The site on this target, a DUF1637 domain-containing protein from Carnobacteriaceae, posed a problem of mixed chemistry. Its strands and loops placed acidic side chains (E57, E58, E78, E81) and a lysine (K26) alongside less polar surface at L60, T62 and P63. A binder had to cover that surface while accommodating the charges around it.

Target sequence: MGNIANQAGVCFSFDTFKTVKKVLAKSEKIDRHNHIGHQIVFVIVKGSVTVLLDGQEEHLLTPGTVLTFNGEHTIEAEANEHSEIFVTLIKE

Starting binder, a nanobody (VHH) of 125 residues: QVQLVESGGGSVQAGGSLRLSCAASGRTDDIYQVAWFRQAPGKERENVAVIGFGNGGTYYAESVKGRFTISRDNAKNTVYLQMNSLKPEDTAVYYCAAYTRRLSRSGRPRYSSYWGQGTQVTVSS

Predicted structure:
Amino acid sequence: MGNIANQAGVCFSFDTFKTVKKVLAKSEKIDRHNHIGHQIVFVIVKGSVTVLLDGQEEHLLTPGTVLTFNGEHTIEAEANEHSEIFVTLIKE
Amino acid sequence: QVQLVESGGGSVQAGGSLRLSCAASGRTDDIYQVAWFRQAPGKERENVAVIGFGNGGTYYAESVKGRFTISRDNAKNTVYLQMNSLKPEDTAVYYCAAYTRRLSRSGRPRYSSYWGQGTQVTVSS
Repeated sequence: MGNIANQAGVCFSFDTFKTVKKVLAKSEKIDRHNHIGHQIVFVIVKGSVTVLLDGQEEHLLTPGTVLTFNGEHTIEAEANEHSEIFVTLIKE
Repeated sequence: QVQLVESGGGSVQAGGSLRLSCAASGRTDDIYQVAWFRQAPGKERENVAVIGFGNGGTYYAESVKGRFTISRDNAKNTVYLQMNSLKPEDTAVYYCAAYTRRLSRSGRPRYSSYWGQGTQVTVSS
């Protein structure tokens, strides 16, 4: 049985993972934070987002790009234009 | 290390065209993606276009889609930005950025970014 979600906010919340859709305005920032005990999957579907891991490892993400990292590391991001992303937190 | 040199900037009237070049040197085999950014005085830097070196995927900001084309030459060391139908709003310093991936001795990937010094584009009415 399949489930579909496309609205901003919590898309799915299961015992093993949670998926959130974020819609970011141009220049909107995601403040530095982490998710201890999770593996993070960051998918961009619209726009362009610059991500900084641990304050130094920079990634430029565009639609069709997937970034994964262990949640022990911090992430911060800035949208280079109106952007839409899915963030999945997978419990370890 | 990677060094980037932008060229091709200048002044042009609205409706005109310019072609920017981003020449890469150094450890260019590590580059997996190149982007063009621009920054006008008093404004935040914005992403204009991106080209991936793997499958050749491209991205364009909505403000330039249909007018700008990013491309890569056969030698793989130079990326171009063809800018057509230029508008005064396109006036900015244009920067190229290269994104690299390199495996460490442990096999873990290491990611870095490198930036050129920029080239001025001025579009007059």

Both chains are numbered sequentially, without an antibody numbering scheme. All structures and effects on binding described here were computational predictions, and none was measured. Each design was made from the baseline, meaning the best design up to that point, and compared with it.

At the start, the nanobody used its framework as well as its three CDR loops. Framework residues E44 and N47 hydrogen-bonded to target S27 and S48, E46 formed a salt bridge with K26, and F37 rested against L60.

## Design 1: Y32N, Y59E and S113N

Binder Y32 in CDR1 grazed target H59, while Y59 in CDR2 lay against G47, S48, T62 and P63 and hydrogen-bonded to E81. In CDR3, S113 touched and hydrogen-bonded to E58. The variant carrying Y32N, Y59E and S113N was predicted to bind far more weakly than the baseline. No reliable pose emerged. Trading a ring for a carboxylate near target E81 may have been costly, but the three effects could not be separated.

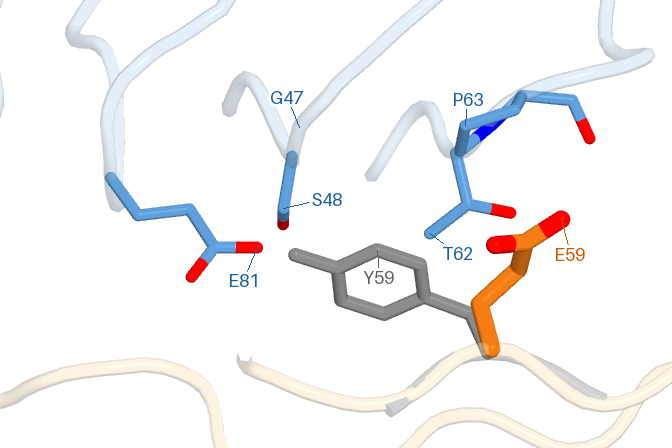
Y59E, laid onto the earlier pose near target G47, S48, T62, P63 and E81, with the old side chain gray, the new one orange and target residues blue. Throughout, dashed lines are the polar contacts of just the one model drawn; the discussion ignores those that don't recur across predictions.

## Design 2: S113R

This replacement changed only the serine that hydrogen-bonded to target E58. When S113R was introduced, predicted binding improved, and the variant became the baseline. The arginine lay along E58 and formed a salt bridge with it, while binder Y99 lost its hydrogen bond and packing with that glutamate. Pairing opposite charges apparently outweighed the loss.

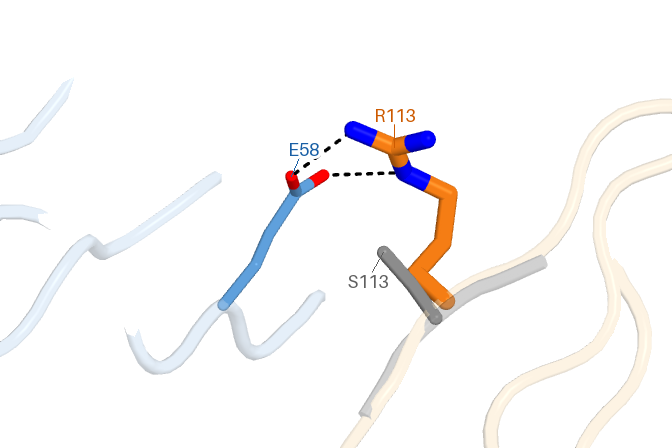
S113R beside target E58.

## Design 3: Y59F, Y111L and R113L

Binder Y59 covered the patch formed by target G47, S48, T62 and P63, Y111 in CDR3 leaned on E57 and H59, and R113 paired with E58. Engineered into the baseline together, Y59F, Y111L and R113L greatly loosened predicted binding. The complex could not be modelled with confidence. Two hydroxyls, a ring and a charge had gone at once, so the loss could not be assigned to any one of them.

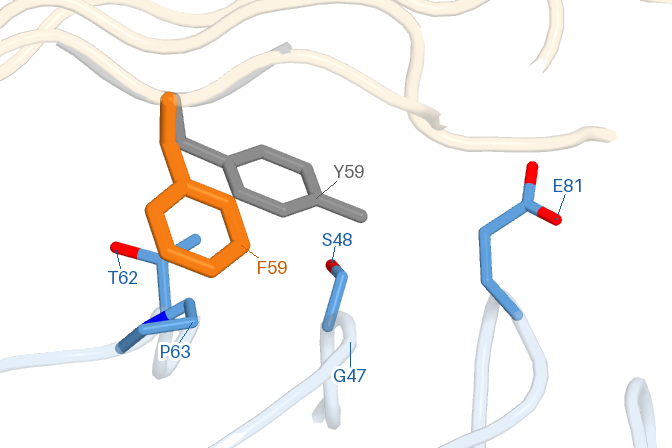
Y59F, laid onto the earlier pose, with target G47, S48, T62, P63 and E81.

## Design 4: Y59W

Here the binder's tyrosine over target G47, S48, T62 and P63 became a larger aromatic residue. Y59W was roughly neutral with respect to predicted affinity and was not carried forward. The tryptophan kept all four contacts, reached E81 and hydrogen-bonded to the backbone of G47. The patch seemed to have room for an indole, although the added contacts brought no clear gain.

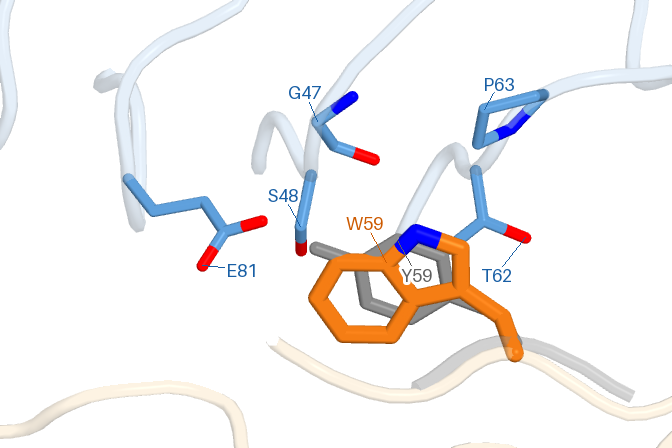
Y59W against target G47, S48, T62, P63 and E81.

## Design 5: Y59V

The same tyrosine, spanning target G47, S48, T62 and P63, was exchanged for a short, branched side chain. For Y59V, binding was expected to be far weaker than the baseline's. No dependable pose was found. Valine probably lacked the reach and the flat face with which tyrosine and tryptophan covered this patch.

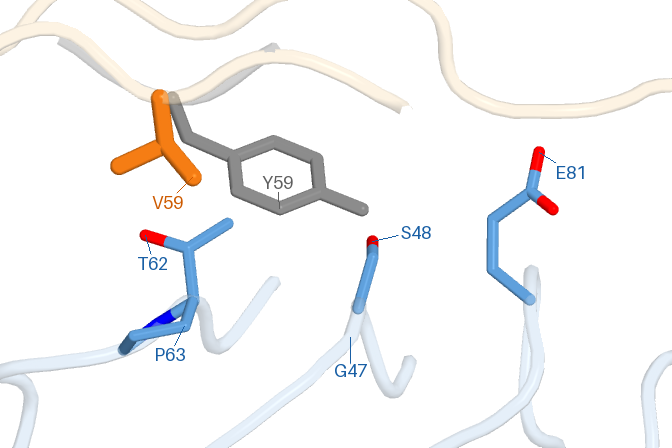
Y59V, laid onto the earlier pose, near target G47, S48, T62, P63 and E81.

## Design 6: Y32L, Y99H and Y111F

These replacements involved three binder tyrosines along one target strand: Y32 at the edge of H59, Y99 of CDR3 against L60, and Y111 against E57 and H59. The variant would presumably have bound much more weakly than the baseline. Its position on the target was uncertain. Histidine offered L60 a smaller, more polar ring and phenylalanine lacked a hydroxyl, but either change, or Y32L, might have been responsible.

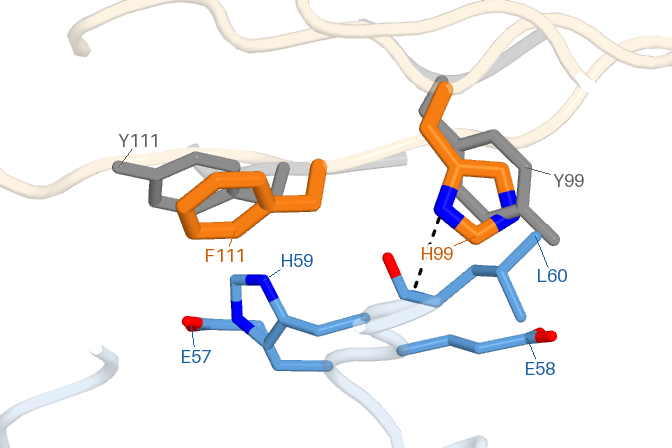
Y111F and Y99H with target E57, E58, H59 and L60.

## Design 7: Y59L

Leucine took the place of the binder's ring over target G47, S48, T62 and P63. With Y59L introduced, predicted binding weakened sharply, and no convincing complex remained. Since leucine is larger than valine and also nonpolar, the result suggested that hydrophobicity alone did not satisfy this patch.

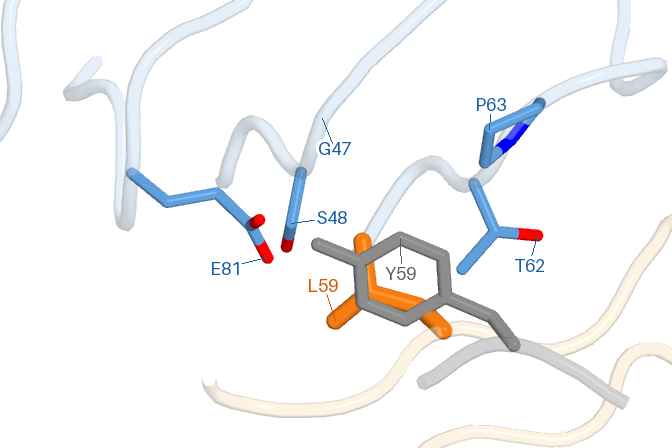
Y59L, laid onto the earlier pose, beside target G47, S48, T62, P63 and E81.

## Design 8: Y32L, Q33P and R113L

In the baseline, binder Y32 brushed target H59, its CDR1 neighbour Q33 hydrogen-bonded to the backbone of L60, and R113 held E58. Together, Y32L, Q33P and R113L loosened modelled binding severely. The nanobody adopted a different pose, with P33 against L60, L113 only skimming E81 and L32 making no consistent contact. Losing two polar anchors may have allowed the shift, though their separate contributions were unknown.

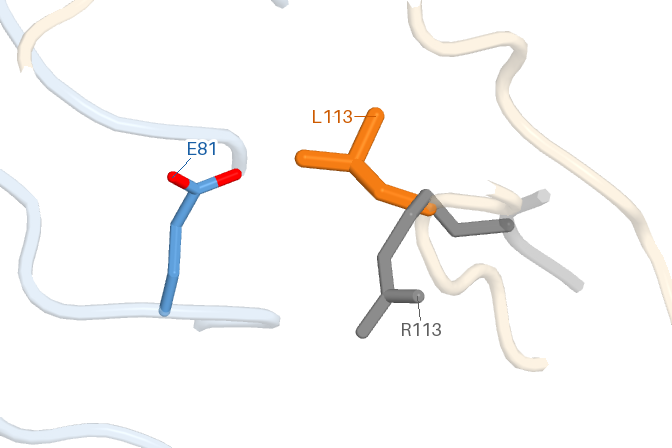
R113L near target E81, with the old binder laid onto the new pose.

## Design 9: Q33V

This design altered only the binder's glutamine that hydrogen-bonded to the backbone of target L60. Q33V greatly reduced predicted affinity and left the pose unresolved. A valine side chain cannot form hydrogen bonds, so it probably left that backbone group without a partner.

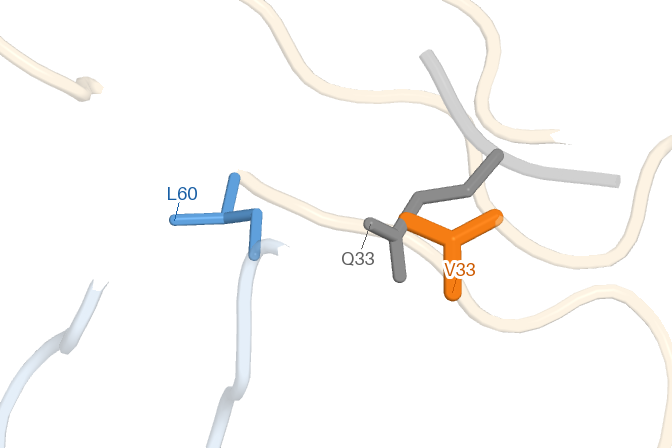
Q33V next to target L60.

## Design 10: T58I

Binder T58, next to Y59 in CDR2, had no lasting contact with the target. For T58I, binding was expected to be stronger than the baseline's, and the replacement was kept alongside S113R. The isoleucine made no lasting contact either, so the interface did not explain the gain. An effect on the conformation of CDR2 was one possibility.

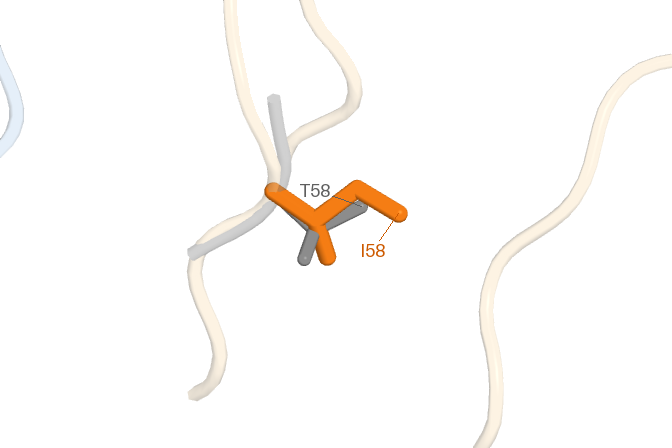
T58I, with no target residue close enough to be drawn.

## Design 11: R113N

The binder's arginine, salt-bridged to target E58, was replaced by a shorter, neutral amide. The R113N variant was predicted to bind far more weakly than the baseline. Asparagine only just reached E58, and the salt bridge was gone. Polarity alone appeared to be a poor substitute for arginine's length and charge.

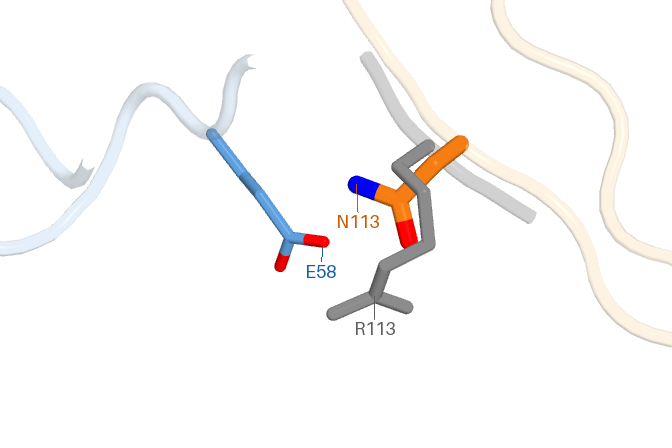
R113N beside target E58.

## Design 12: Q33H

Binder Q33, the partner of the target L60 backbone, was exchanged for another polar residue. When Q33H was introduced, predicted binding fell steeply, with no trustworthy pose. Histidine can form hydrogen bonds, but its rigid ring may have been unable to place one where the flexible glutamine did.

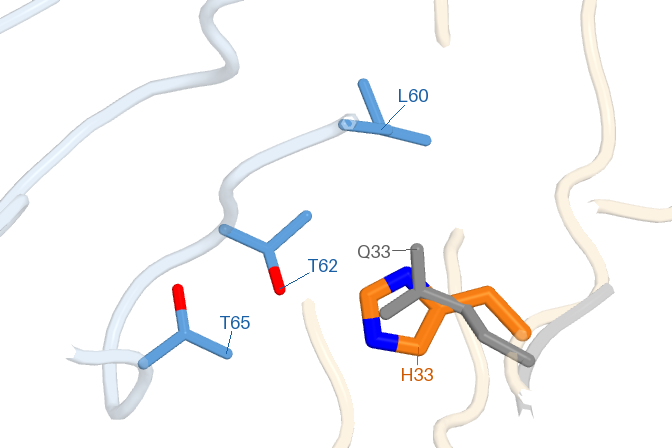
Q33H near target L60, T62 and T65.

## Design 13: G57N

Binder G57 in CDR2 did not consistently touch the target. Engineered into the baseline, G57N left predicted binding about the same and was not retained. The asparagine made only glancing contact with target P63, which suggested a peripheral position with space for this side chain but little to gain from it.

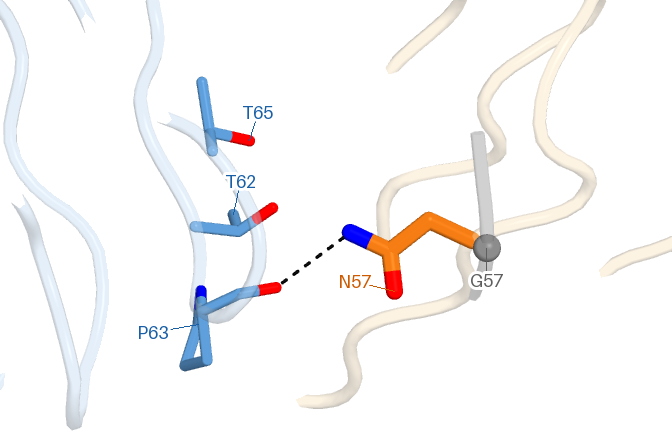
G57N near target T62, P63 and T65.

## Design 14: R113Y

An aromatic ring replaced the binder's arginine that lay along target E58 and paired with its charge. R113Y reduced computed affinity drastically, and the nanobody could not be placed reliably. Tyrosine offered bulk and a hydroxyl but no positive charge, again pointing to the value of the salt bridge.

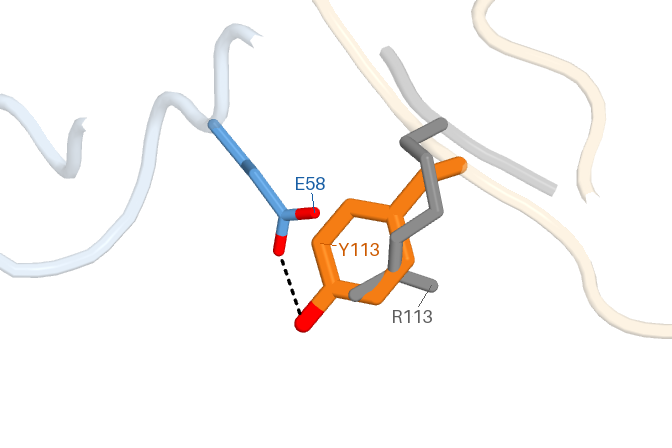
R113Y with target E58.

## Design 15: Y111N

Binder Y111 rested across target E57 and H59. For Y111N, binding was expected to be much weaker than the baseline's. No well-defined complex resulted. The small amide probably could not reproduce the broad contact that the ring made with these two side chains.

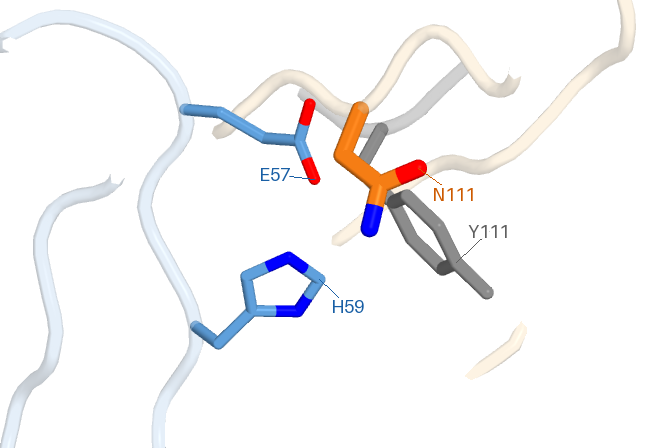
Y111N near target E57 and H59.

## Design 16: Y59L

Leucine again replaced the binder's tyrosine over target G47, S48, T62 and P63, this time with I58 beside it. The variant would presumably have bound far more weakly than the baseline. The pose was once more uncertain, so whatever T58I contributed did not appear to compensate for the missing ring.

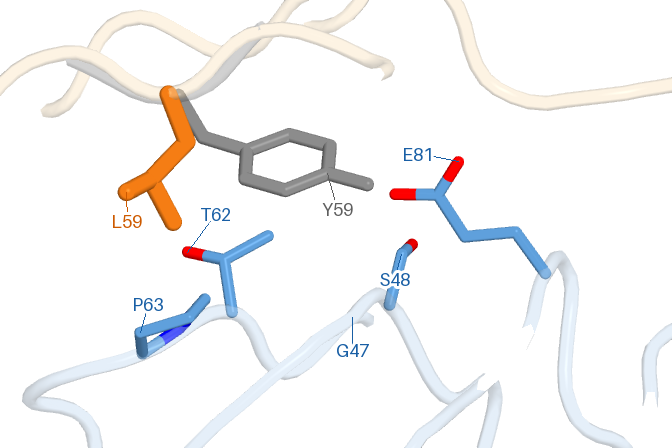
Y59L, laid onto the earlier pose, among target G47, S48, T62, P63 and E81.

## Design 17: Y59W, L103Y and S112K

Binder Y59 still covered target G47, S48, T62 and P63, whereas L103 and S112 in CDR3 had no persistent target contacts. When Y59W, L103Y and S112K were introduced, predicted binding improved, and all three were carried forward. W59 again added contact with E81 and a hydrogen bond to the G47 backbone, while Y103 and K112 remained without steady partners. Elsewhere, binder N47 gained contact with L60, and binder E62 gained a backbone hydrogen bond with E81, at the price of bringing like charges close.

Y59W alone had been neutral in an earlier baseline, so the gain could not simply be credited to it. The lysine might have complemented the acidic surface from a distance, but no variant isolated that effect.

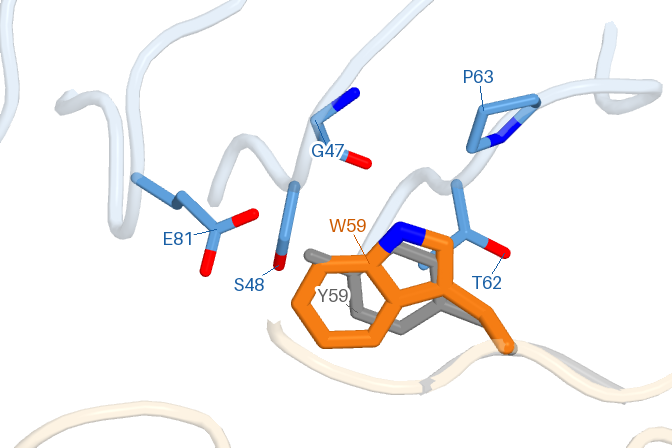
Y59W against target G47, S48, T62, P63 and E81.

## Design 18: Y32A

Binder Y32 made only marginal contact with target H59. Engineered into the baseline, Y32A greatly loosened predicted binding, and no credible pose was obtained. So light a contact did not account for the loss. The ring may instead have supported the binder's own loops, including the placement of Q33.

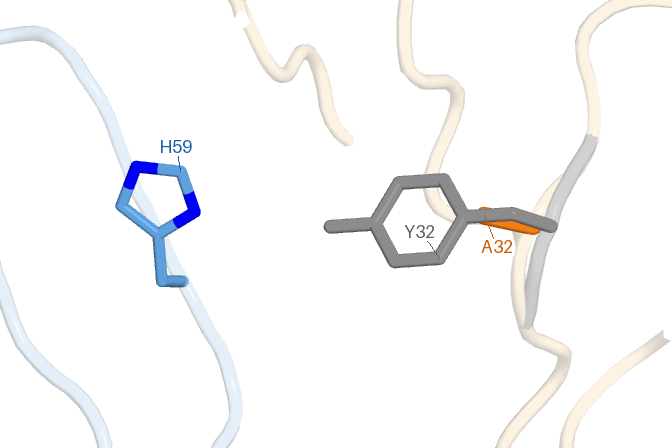
Y32A, laid onto the earlier pose, near target H59.

## Design 19: Y99Q

Binder Y99 lay against the side chain of target L60. Y99Q sharply reduced predicted affinity and left the binding arrangement in doubt. A flexible, polar amide was probably a poorer cover for leucine than an aromatic face.

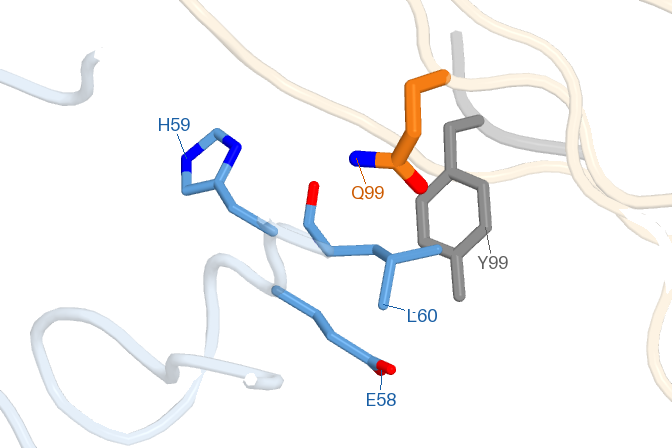
Y99Q near target E58, H59 and L60.

## What the predictions favored

The best design overall was design 17, carrying T58I, Y59W, L103Y, S112K and S113R. Its interface was modelled with confidence, and it was predicted to bind far more strongly than the starting nanobody.

Final sequence: QVQLVESGGGSVQAGGSLRLSCAASGRTDDIYQVAWFRQAPGKERENVAVIGFGNGGIWYAESVKGRFTISRDNAKNTVYLQMNSLKPEDTAVYYCAAYTRRYSRSGRPRYKRYWGQGTQVTVSS

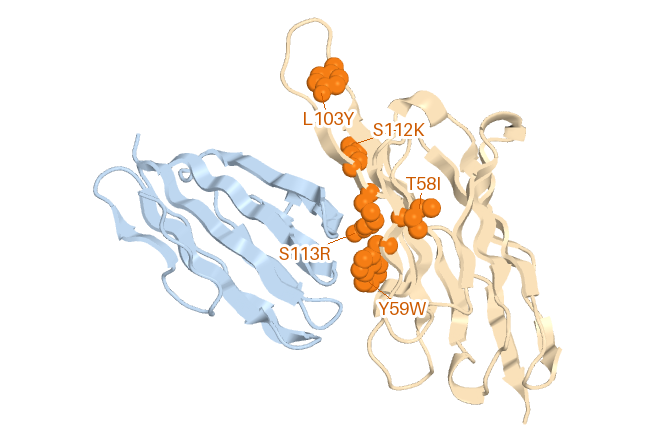
The final complex, with the target pale blue, the binder pale orange and the side chains that differ from the start as orange spheres.

Along the target strand from E57 to L60, the predictions favored a specific partner for each feature. E58 was best met by the long, positive side chain of binder R113, and the L60 backbone by the flexible amide of Q33. Tyrosines at binder positions 99 and 111 covered L60 and the E57 and H59 pair, respectively. Binder F37, N47 and V50 also surrounded L60, but these, like the E46 salt bridge to K26, were never varied.

Over target G47, S48, T62 and P63, the predictions favored tyrosine or tryptophan at binder position 59. They also favored keeping Y32 and adopting I58, although direct contacts explained neither preference. The replacements to avoid, on this computed evidence, were aliphatic residues at binder position 59, valine or histidine at 33, uncharged residues at 113, and small or polar nonaromatic substitutes for the tyrosines at 32, 99 and 111.